A lysine on a short loop between a helix and a strand is the landmark of this site, on an Lrp/AsnC family transcriptional regulator from a Chloroflexota bacterium. The binder is an antibody Fv, with its heavy chain (HC) and light chain (LC) each numbered sequentially. All structures here are computed, so every binding effect is a prediction, not a measurement.

Target: MCWLEGVGRGRKVHMRAYVLVGTQGDARQVVQKIRALKGVKEADAVWGPSDVIALVEVDSWQELSDLVAGHMRAIAGVTSTDTRIVL

Starting Fv: VH: QVQLVQSGAEVKKPGASVKVSCKASGYTFTSYDMHWVRQAPGQGLEYMGWINPYNGDTNYAQKFQGRVTMTRDTSISTVYMEVRRLRSDDTAVYYCATEYNEGHVWGQGTLVTVSS VL: DIVMTQSPSSLSASVGDRVTITCRASQNINKDLHWYQHEPGKAPKLLIYAATTLQGGVTSRFSGSGSGTDFTLTISTLQPEDFATYYCLQDLIRPWTFGGGTKVDIK

Structure prediction before any mutation:
């Protein structure tokens, strides 16, 4: 269950999101590195406009930002991320 | 209250297998990975691997690859960890720990003694 | 794997002393570092999570500081019940990695 309050960082809010990941090079190697990150529930290399789709579950907006912007984007071979938060 | 309750202590002979259970309560079991860590007498904490209870995927530390199997039963919110072909140096306290909460919640530990 | 270098490996201290324990991560782990108090054969007891946040029910004699790669656990006024082994844990990237531990002994 996702609890959303419009106030303050640091409150625990369970969230699910799909992250569409663009890659260069071997997407399967990128998938393995994504799967190693805390908060990643699934990640698969896929055919289509995105090279990887990841499902993430995190407990705060800060955690989501750190996971996607801080860690996923830092993986060698990741060129883009597009985060779709589940309502 | 978030709680992990592990199965009781075991005494095994070398060559046998042991299966330790870890029952979770107080949170959404499938949303958080479960980790296994052990401590042998006189040693530090040793990481064994993790299971994703959402889809059953596992990843084992290289030392344990081929000897350890982790499974889960989502209907009773329980993870199982099995060590096969036990050796005397597998004597340890085995802990499960959930990723729930930022500092995690740990089970009480299960002593596994391997002796002839 | 992320290597956690914890120091010192042991120390002797008297009741009332200020004790400082450090962990260094081999790469940036943001604030995904946790401090535990541990006696062998018992479950690790969480003291500090997310580098700086005191766990509920833990005495305020314990404090944590740092982010990125350098982290510190401080016990402001050591008490008899604080003689134990302390571990840091990083959980940002699997596998989880622990510091080597710091045994705090009575002087």
């Amino acid at each position: 269950m996702c609890w959303l309050e419009g106030v303050g960082r640091g409150r625990k809010v369970h969230m699910r999101a799909y992250v569409l990941v663009g890659t260069q090079g071997d997407a399967r190697q990128v998938v393995q590195k994504i799967r190693a990150l805390k908060g990643v529930k699934e990640a698969d290399a896929v055919w289509g406009p995105s090279d990887v789709i990841a499902l993430v579950e995190v407990d705060s907006w800060q955690e989501l930002s750190d996971l996607v912007a801080g860690h996923m984007r830092a993986i060698a071979g990741v060129t883009s991320t597009d985060t779709r938060i589940v309502l | 209250q978030v709680q992990l309750v592990q199965s009781g202590a075991e005494v095994k002979k070398p060559g046998a297998s042991v299966k330790v259970s870890c029952k979770a309560s107080g949170y959404t079991f499938t949303s958080y990975d479960m980790h296994w860590v052990r401590q042998a007498p006189g040693q530090g904490l040793e990481y064994m691997g993790w299971i994703n209870p959402y889809n059953g995927d596992t990843n084992y530390a290289q030392k344990f690859q081929g000897r350890v199997t982790m499974t889960r039963d989502t209907s009773i919110s329980t993870v199982y960890m099995e060590v096969r072909r036990l050796r005397s140096d597998d004597t340890a306290v085995y802990y499960c720990a959930t990723e729930y909460n930022e500092g995690h919640v740990w089970g009480q530990g299960t002593l596994v003694t391997v002796s002839s | 794997d992320i290597v956690m270098t914890q120091s010192p490996s042991s120390l002797s201290a008297s009741v009332g002393d200020r004790v400082t324990i450090t962990c260094r991560a081999s790469q940036n782990i943001n604030k995904d570092l946790h401090w535990y108090q541990h006696e062998p054969g018992k479950a690790p007891k969480l003291l500090i999570y997310a580098a700086t946040t005191l766990q509920g029910g833990v005495t305020s004699r314990f404090s944590g500081s740092g982010s990125g790669t350098d982290f510190t656990l401080t016990i402001s006024t050591l008490q008899p019940e604080d003689f134990a082994t302390y571990y840091c844990l990083q959980d940002l990237i699997r596998p989880w990695t622990f510091g080597g531990g710091t045994k705090v002994d009575i002087k």

That lysine is Lys38, and it starts out salt-bridged to LC Asp32 and LC Asp91. CDR-L3 runs along target Ala36 to Lys38, while the HC meets target Lys41 and reaches toward Lys12. Each mutant is built on and compared with the template, meaning the best design so far. Binder residues carry HC or LC, and unprefixed residues are the target's.

## Mutant 1: HC S31G

The HC S31G variant's affinity probably stays level with the template, so the change is not kept. Glycine gives up the CDR-H1 serine's hydrogen bond to Glu57 and the pose shifts, but the backbone bond to Lys41 survives. The hydroxyl seems dispensable.

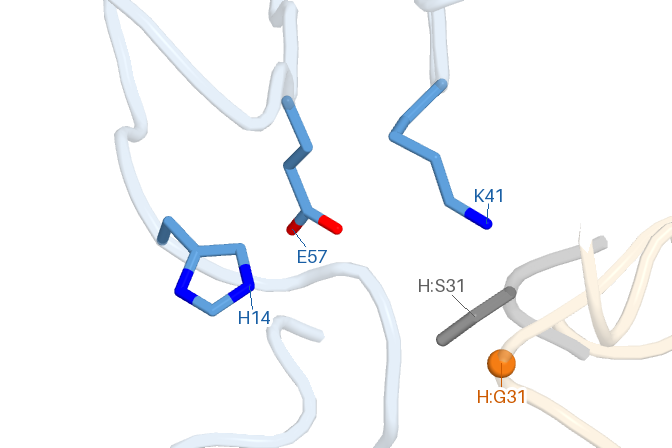
HC S31G near target His14, Lys41 and Glu57, with the old side chain gray, the new one orange and the target blue. In every panel, a dashed line is a polar contact in that particular model; the text counts only contacts that most of the models share.

## Mutant 2: HC G103T

Grafting HC G103T onto the template is predicted to improve its grip, and it is carried forward. Neither residue steadily touches the target. Nearby in CDR-H3, though, HC Glu99 now packs against Lys38, HC Asn101 packs against Lys12, and HC Glu102 forms a salt bridge with Lys12. Replacing a flexible glycine with a branched residue may steady the loop.

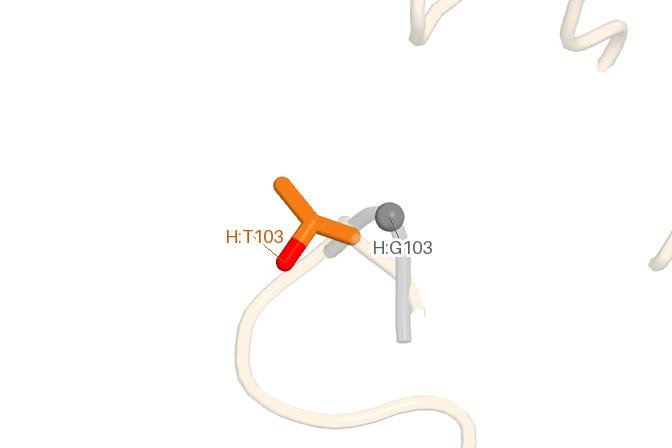
HC G103T, with no target residue close enough to draw.

## Mutant 3: LC N30D

Following LC N30D, predicted binding is essentially unaltered, and the template stands. This CDR-L1 position loses its packing against His71 but keeps the hydrogen bond, which either an amide or a carboxylate can accept.

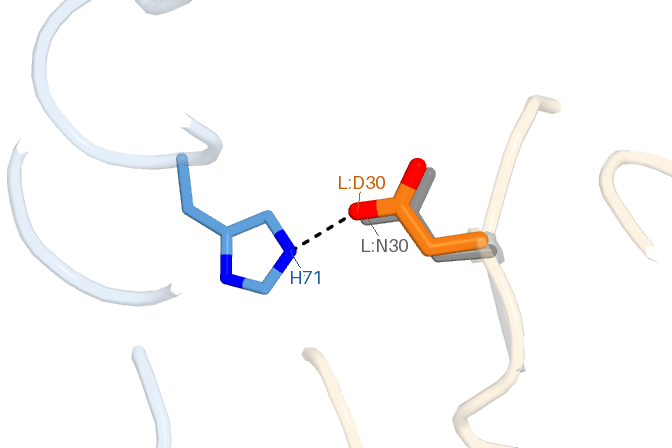
LC N30D beside target His71.

## Mutant 4: LC L92R

The LC L92R variant's affinity probably rises far above the template, which it replaces. The CDR-L3 leucine pairs backbone to backbone with Lys38 and packs against His71. Arginine does the same and adds a hydrogen bond to the Lys38 backbone. Its long stem can stand in for leucine while its tip donates hydrogen bonds, a plausible source of the gain. LC Asn30 also moves its packing from His71 to Asp66, and HC Glu102 stops packing against Glu63.

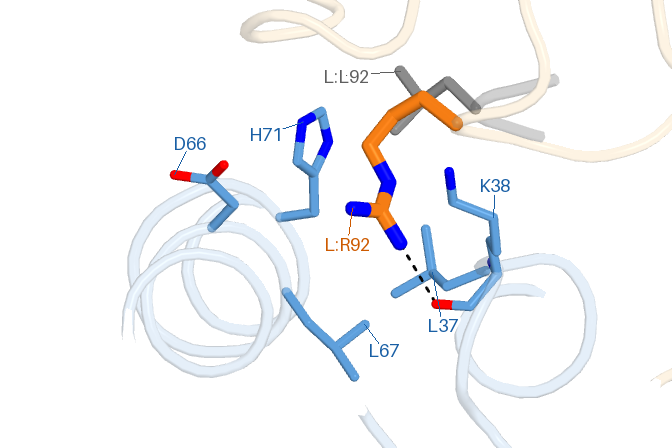
LC L92R among target Leu37, Lys38, Asp66, Leu67 and His71.

## Mutant 5: LC N30D, LC I93E

Grafting LC N30D and LC I93E onto the template tightens its modelled grip, and both are kept. LC Asp30 retains the His71 hydrogen bond and adds packing there, despite sitting near the like-charged Asp66. LC Glu93 lies against Leu37 as isoleucine did.

LC Asp32 gains packing on Lys38, but HC Asp33 loses its salt bridge to Lys41, HC Asn52 its bond to that residue's backbone, and HC Tyr32 its bond to Asp59. These contacts don't readily explain the gain. LC N30D was neutral on an earlier template, but LC I93E is never tested alone, so credit stays with the pair.

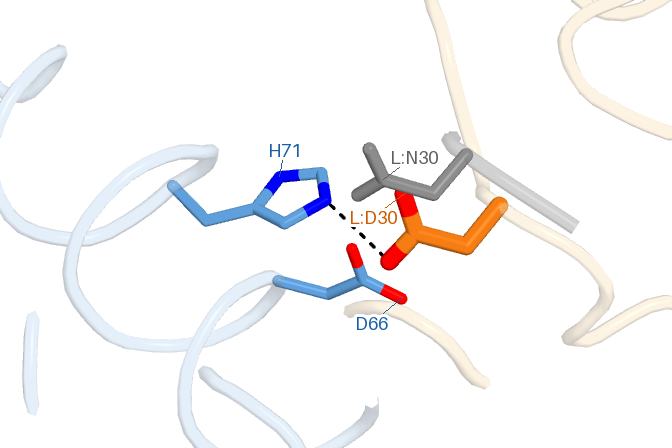
LC N30D beside target Asp66 and His71.

## Mutant 6: HC E102Y, LC D30K, LC R92S

Following HC E102Y, LC D30K and LC R92S, predicted binding is sharply reduced, and the set is dropped. No reliable complex emerges, so only the old contacts can guide us. Tyrosine cannot keep the salt bridge to Lys12, lysine cannot accept a hydrogen bond from His71, and serine lacks arginine's reach. Any of these could contribute.

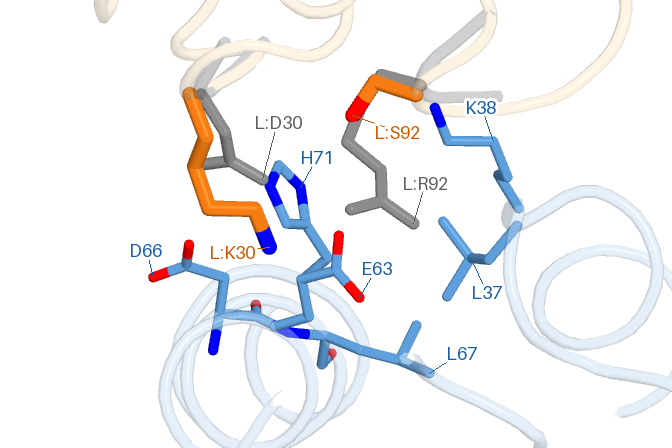
LC D30K and LC R92S laid onto the earlier pose, near target Lys38, Asp66 and His71.

## Mutant 7: LC T53N

The LC T53N variant's affinity probably matches the template, which stays. This CDR-L2 position makes no lasting target contact with either small polar residue.

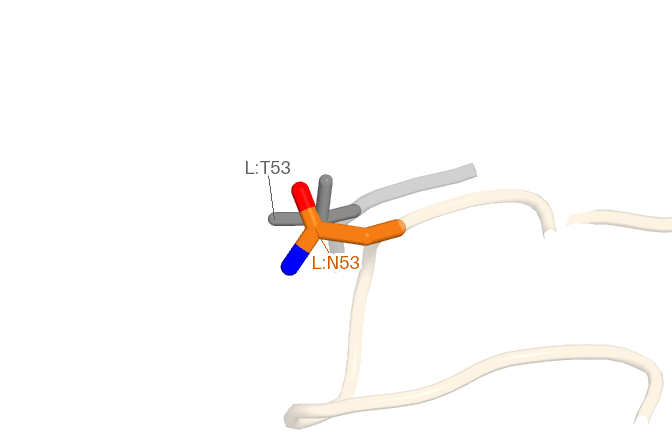
LC T53N, with no target residue near enough to show.

## Mutant 8: LC D30A, LC D91Q, LC E93V

Grafting on LC D30A, LC D91Q and LC E93V is expected to loosen the grip badly, so none is kept. The pose becomes uncertain. Glutamine removes a charged partner of Lys38, alanine removes the side-chain bond to His71, and valine alters the contact with Leu37. The lost salt bridge is a natural suspect, but it isn't isolated.

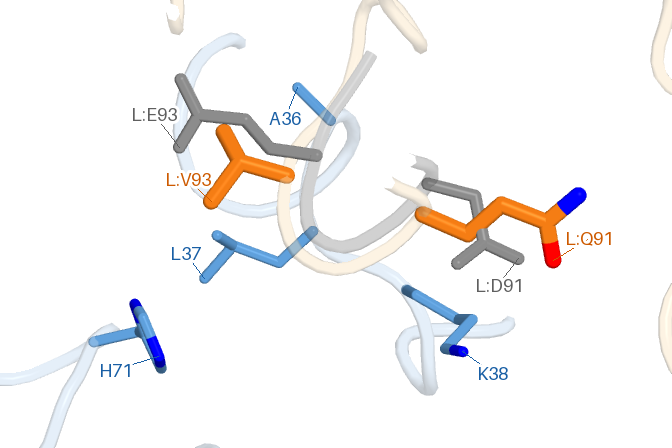
LC E93V and LC D91Q laid onto the earlier pose, near target Ala36, Leu37, Lys38 and His71.

## Mutant 9: HC E102D

Following HC E102D, modelled binding is about the same, and glutamate stays. The shorter acid loses the packing and salt bridge with Lys12 and sits near the acidic Asp59 and Glu63. Since that costs so little, the Lys12 contact looks peripheral.

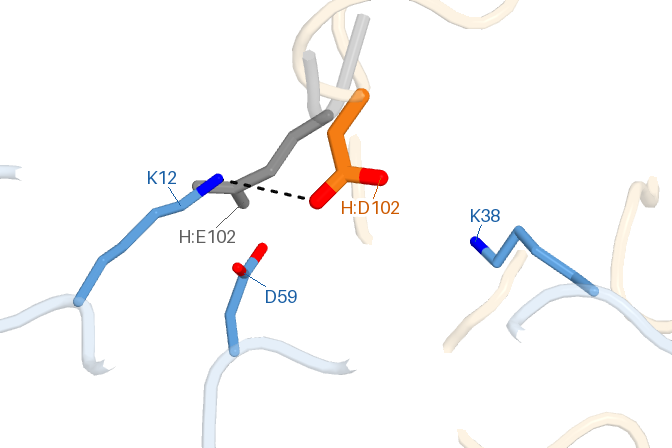
HC E102D with target Lys12, Lys38 and Asp59.

## Mutant 10: HC N52Y

The HC N52Y variant's affinity probably sinks far below the template, and it is discarded. The CDR-H2 asparagine only grazes Lys41 by now, yet with tyrosine the model finds no dependable pose. So faint a contact doesn't explain the drop.

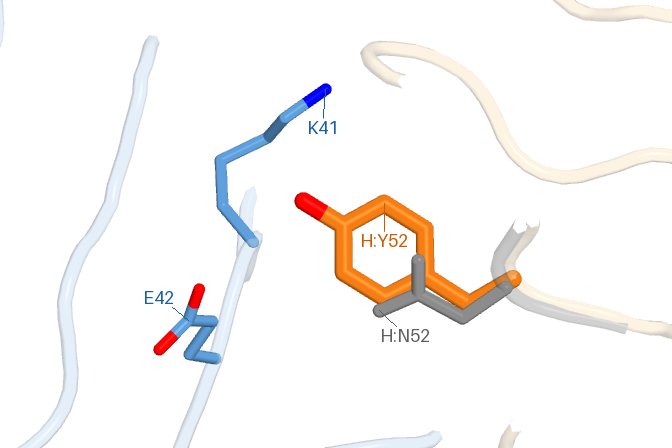
HC N52Y laid onto the earlier pose, beside target Lys41 and Glu42.

## Mutant 11: HC N52D

Grafting HC N52D onto the template greatly loosens its predicted grip, so asparagine stays. An acid near Lys41 sounds complementary, and the size hardly changes, but the complex can no longer be placed with confidence. The contacts offer no reason.

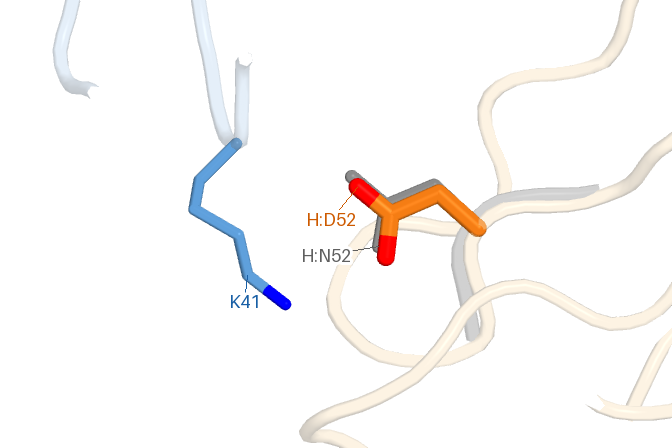
HC N52D laid onto the earlier pose, beside target Lys41.

## Mutant 12: LC R92L

Following LC R92L, predicted binding is greatly reduced, and arginine stays. This reversal leaves no trustworthy pose, even though leucine served in the starting design. It supports a role for arginine's extra bond to the Lys38 backbone, perhaps a larger one now that several HC contacts have gone.

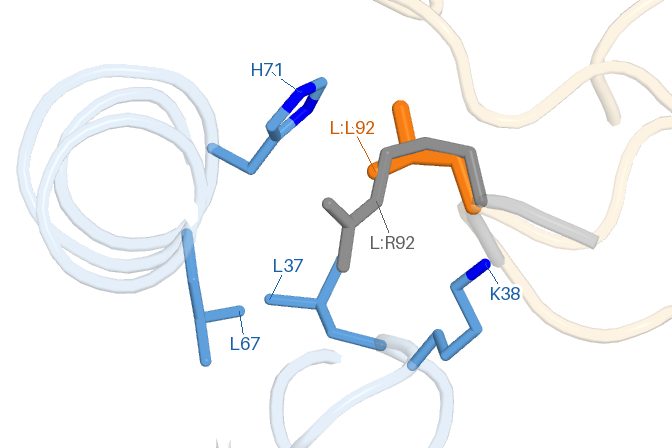
LC R92L laid onto the earlier pose, among target Leu37, Lys38, Leu67 and His71.

## Mutant 13: HC N52D, HC N101D, LC R94K

With HC N52D, HC N101D and LC R94K, affinity probably rises above the template, and all three are carried forward. Arg35, on the helix before the Lys38 loop, joins the interface. HC Asp52 and HC Asp33 form salt bridges with it and HC Trp50 packs against it, a classic setting for a guanidinium group.

LC Lys94 keeps arginine's backbone bond and packing with Ala36, although its charge lies near Arg35. HC position 101 has no steady contact before or after. HC N52D alone was strongly unfavorable on this same template, so it apparently needs one or both companions. Perhaps lysine leaves more room for Arg35.

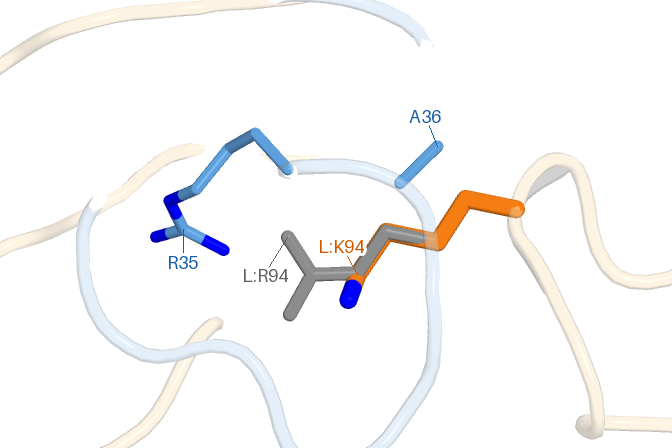
LC R94K beside target Arg35 and Ala36.

## Mutant 14: HC W50Q

Grafting HC W50Q onto the template is predicted to weaken its grip severely, and it is not kept. No convincing pose remains. Glutamine cannot offer Arg35 the broad aromatic face of this CDR-H2 tryptophan, which may also help shape the binding surface.

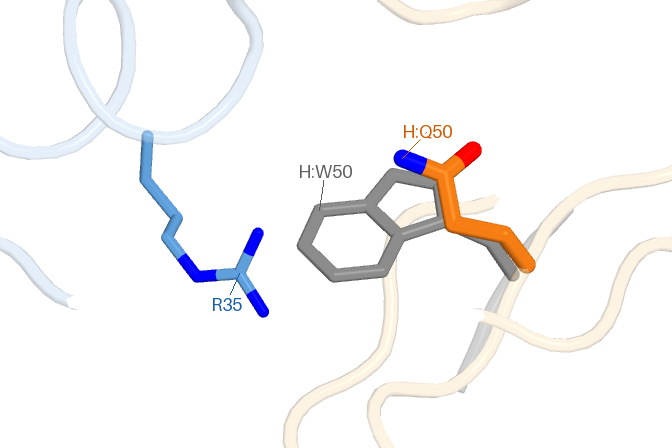
HC W50Q laid onto the earlier pose, beside target Arg35.

## Mutant 15: HC S31Q, HC D52W, LC E93W

Following HC S31Q, HC D52W and LC E93W, computed binding is reduced, and the template holds. HC Gln31 keeps the backbone bond to Lys41. HC Trp52 trades the Arg35 salt bridge for packing on Lys41 and Glu42, while LC Trp93 spreads from Leu37 onto Ala36 and Ile75. The added packing may not repay the lost charge pair, though the effects can't be separated.

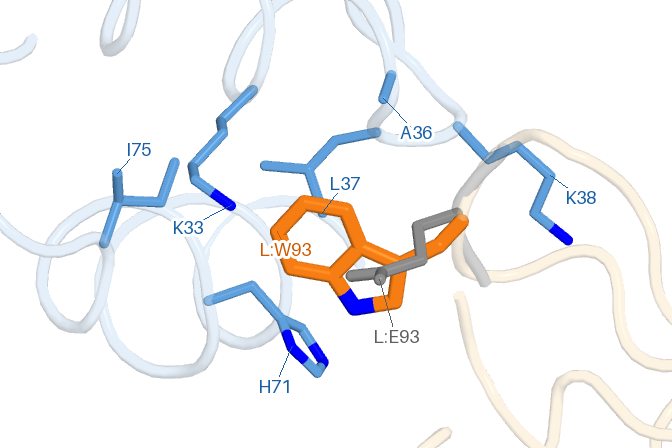
LC E93W near target Ala36, Leu37, His71 and Ile75.

## Mutant 16: HC D33N, LC D32L

The HC D33N, LC D32L variant's affinity probably falls far below the template, so both changes are dropped. The model cannot settle on a pose. Each change removes an acid from a CDR1 loop, one paired with Arg35 and the other with Lys38, and either loss could be responsible.

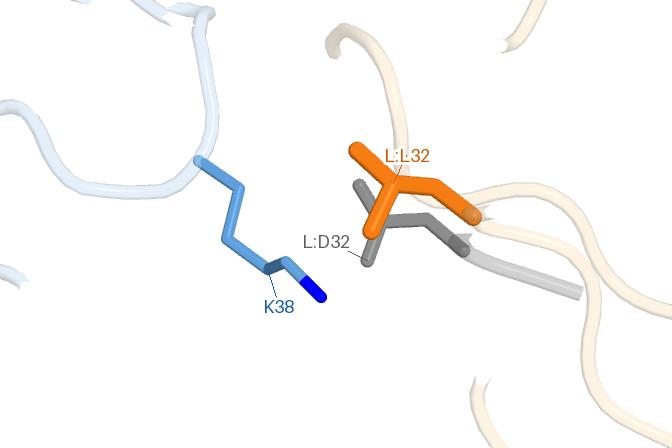
LC D32L laid onto the earlier pose, beside target Lys38.

## Mutant 17: HC E99R, LC D30Y

Grafting on HC E99R and LC D30Y is expected to loosen the grip greatly, and neither is kept. The pose is again unreliable. HC Glu99 has no steady contact in the template, but reversing its charge may be unwelcome opposite a basic patch. Tyrosine could also crowd Asp66 and His71, where aspartate fits.

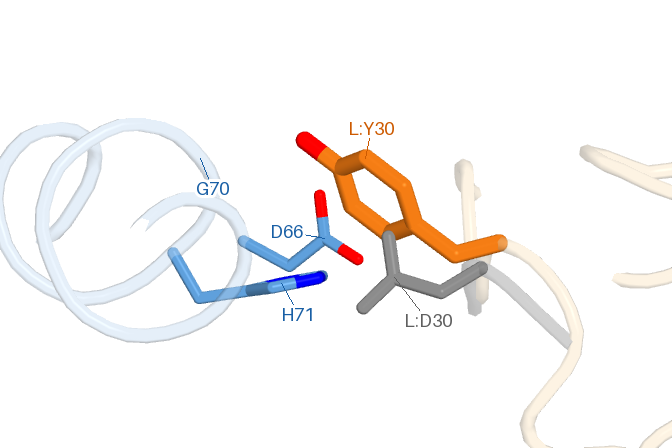
LC D30Y laid onto the earlier pose, near target Asp66, Gly70 and His71.

## Mutant 18: HC D33Y, HC D52G

Following HC D33Y and HC D52G, predicted binding is much reduced, and the template stays. No credible complex is found. The pair strips away the acids that hold Arg35, a likely cause, though tyrosine's bulk or glycine's flexibility could add to it.

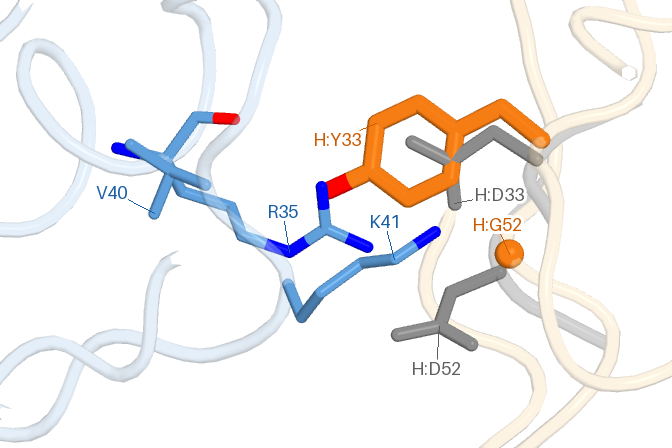
HC D33Y and HC D52G laid onto the earlier pose, near target Arg35, Val40 and Lys41.

## What this target wants

The best design is mutant 13, with a confidently modelled interface and predicted binding far better than the start. It carries HC N52D, N101D and G103T, plus LC N30D, L92R, I93E and R94K.

Final Fv: VH: QVQLVQSGAEVKKPGASVKVSCKASGYTFTSYDMHWVRQAPGQGLEYMGWIDPYNGDTNYAQKFQGRVTMTRDTSISTVYMEVRRLRSDDTAVYYCATEYDETHVWGQGTLVTVSS VL: DIVMTQSPSSLSASVGDRVTITCRASQNIDKDLHWYQHEPGKAPKLLIYAATTLQGGVTSRFSGSGSGTDFTLTISTLQPEDFATYYCLQDREKPWTFGGGTKVDIK

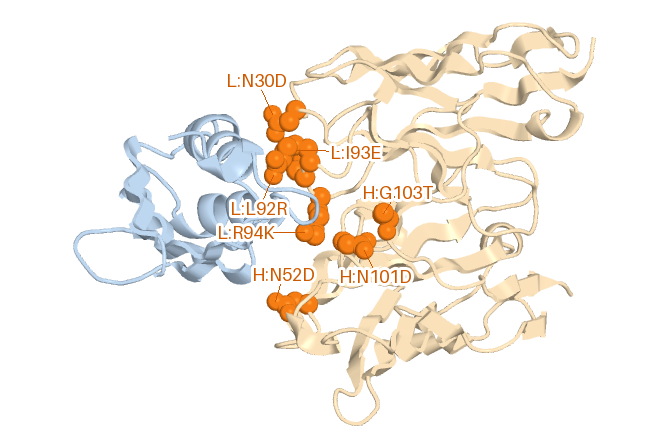
The final complex, with the target pale blue, the binder pale orange and side chains that differ from the start as orange spheres.

The predictions favor a binder that surrounds Arg35 and Lys38 with acids. For Lys38, that means LC Asp32 and LC Asp91. For Arg35, it means HC Asp33 and HC Asp52 with the aromatic HC Trp50, though HC Asp52 is favored only in the company of HC Asp101 and LC Lys94.

They also favor CDR-L3 pairing with the backbone of Ala36 and Lys38. Arginine at LC 92, long and able to donate hydrogen bonds, is the best-supported single gain. His71 suits a small acceptor at LC 30, Leu37 accepts isoleucine or glutamate at LC 93, and threonine at HC 103 seems to help indirectly. HC 31, HC 102 and LC 53 tolerate the modest swaps tried.

Avoid shortening LC Arg92, replacing HC Trp50 with a smaller polar residue, or changing HC 52 without regard to its neighbors. Every mutant that removes an acid paired with Arg35 or Lys38 is predicted to bind worse, always alongside other changes, so the models favor keeping those charge pairs over adding bulk.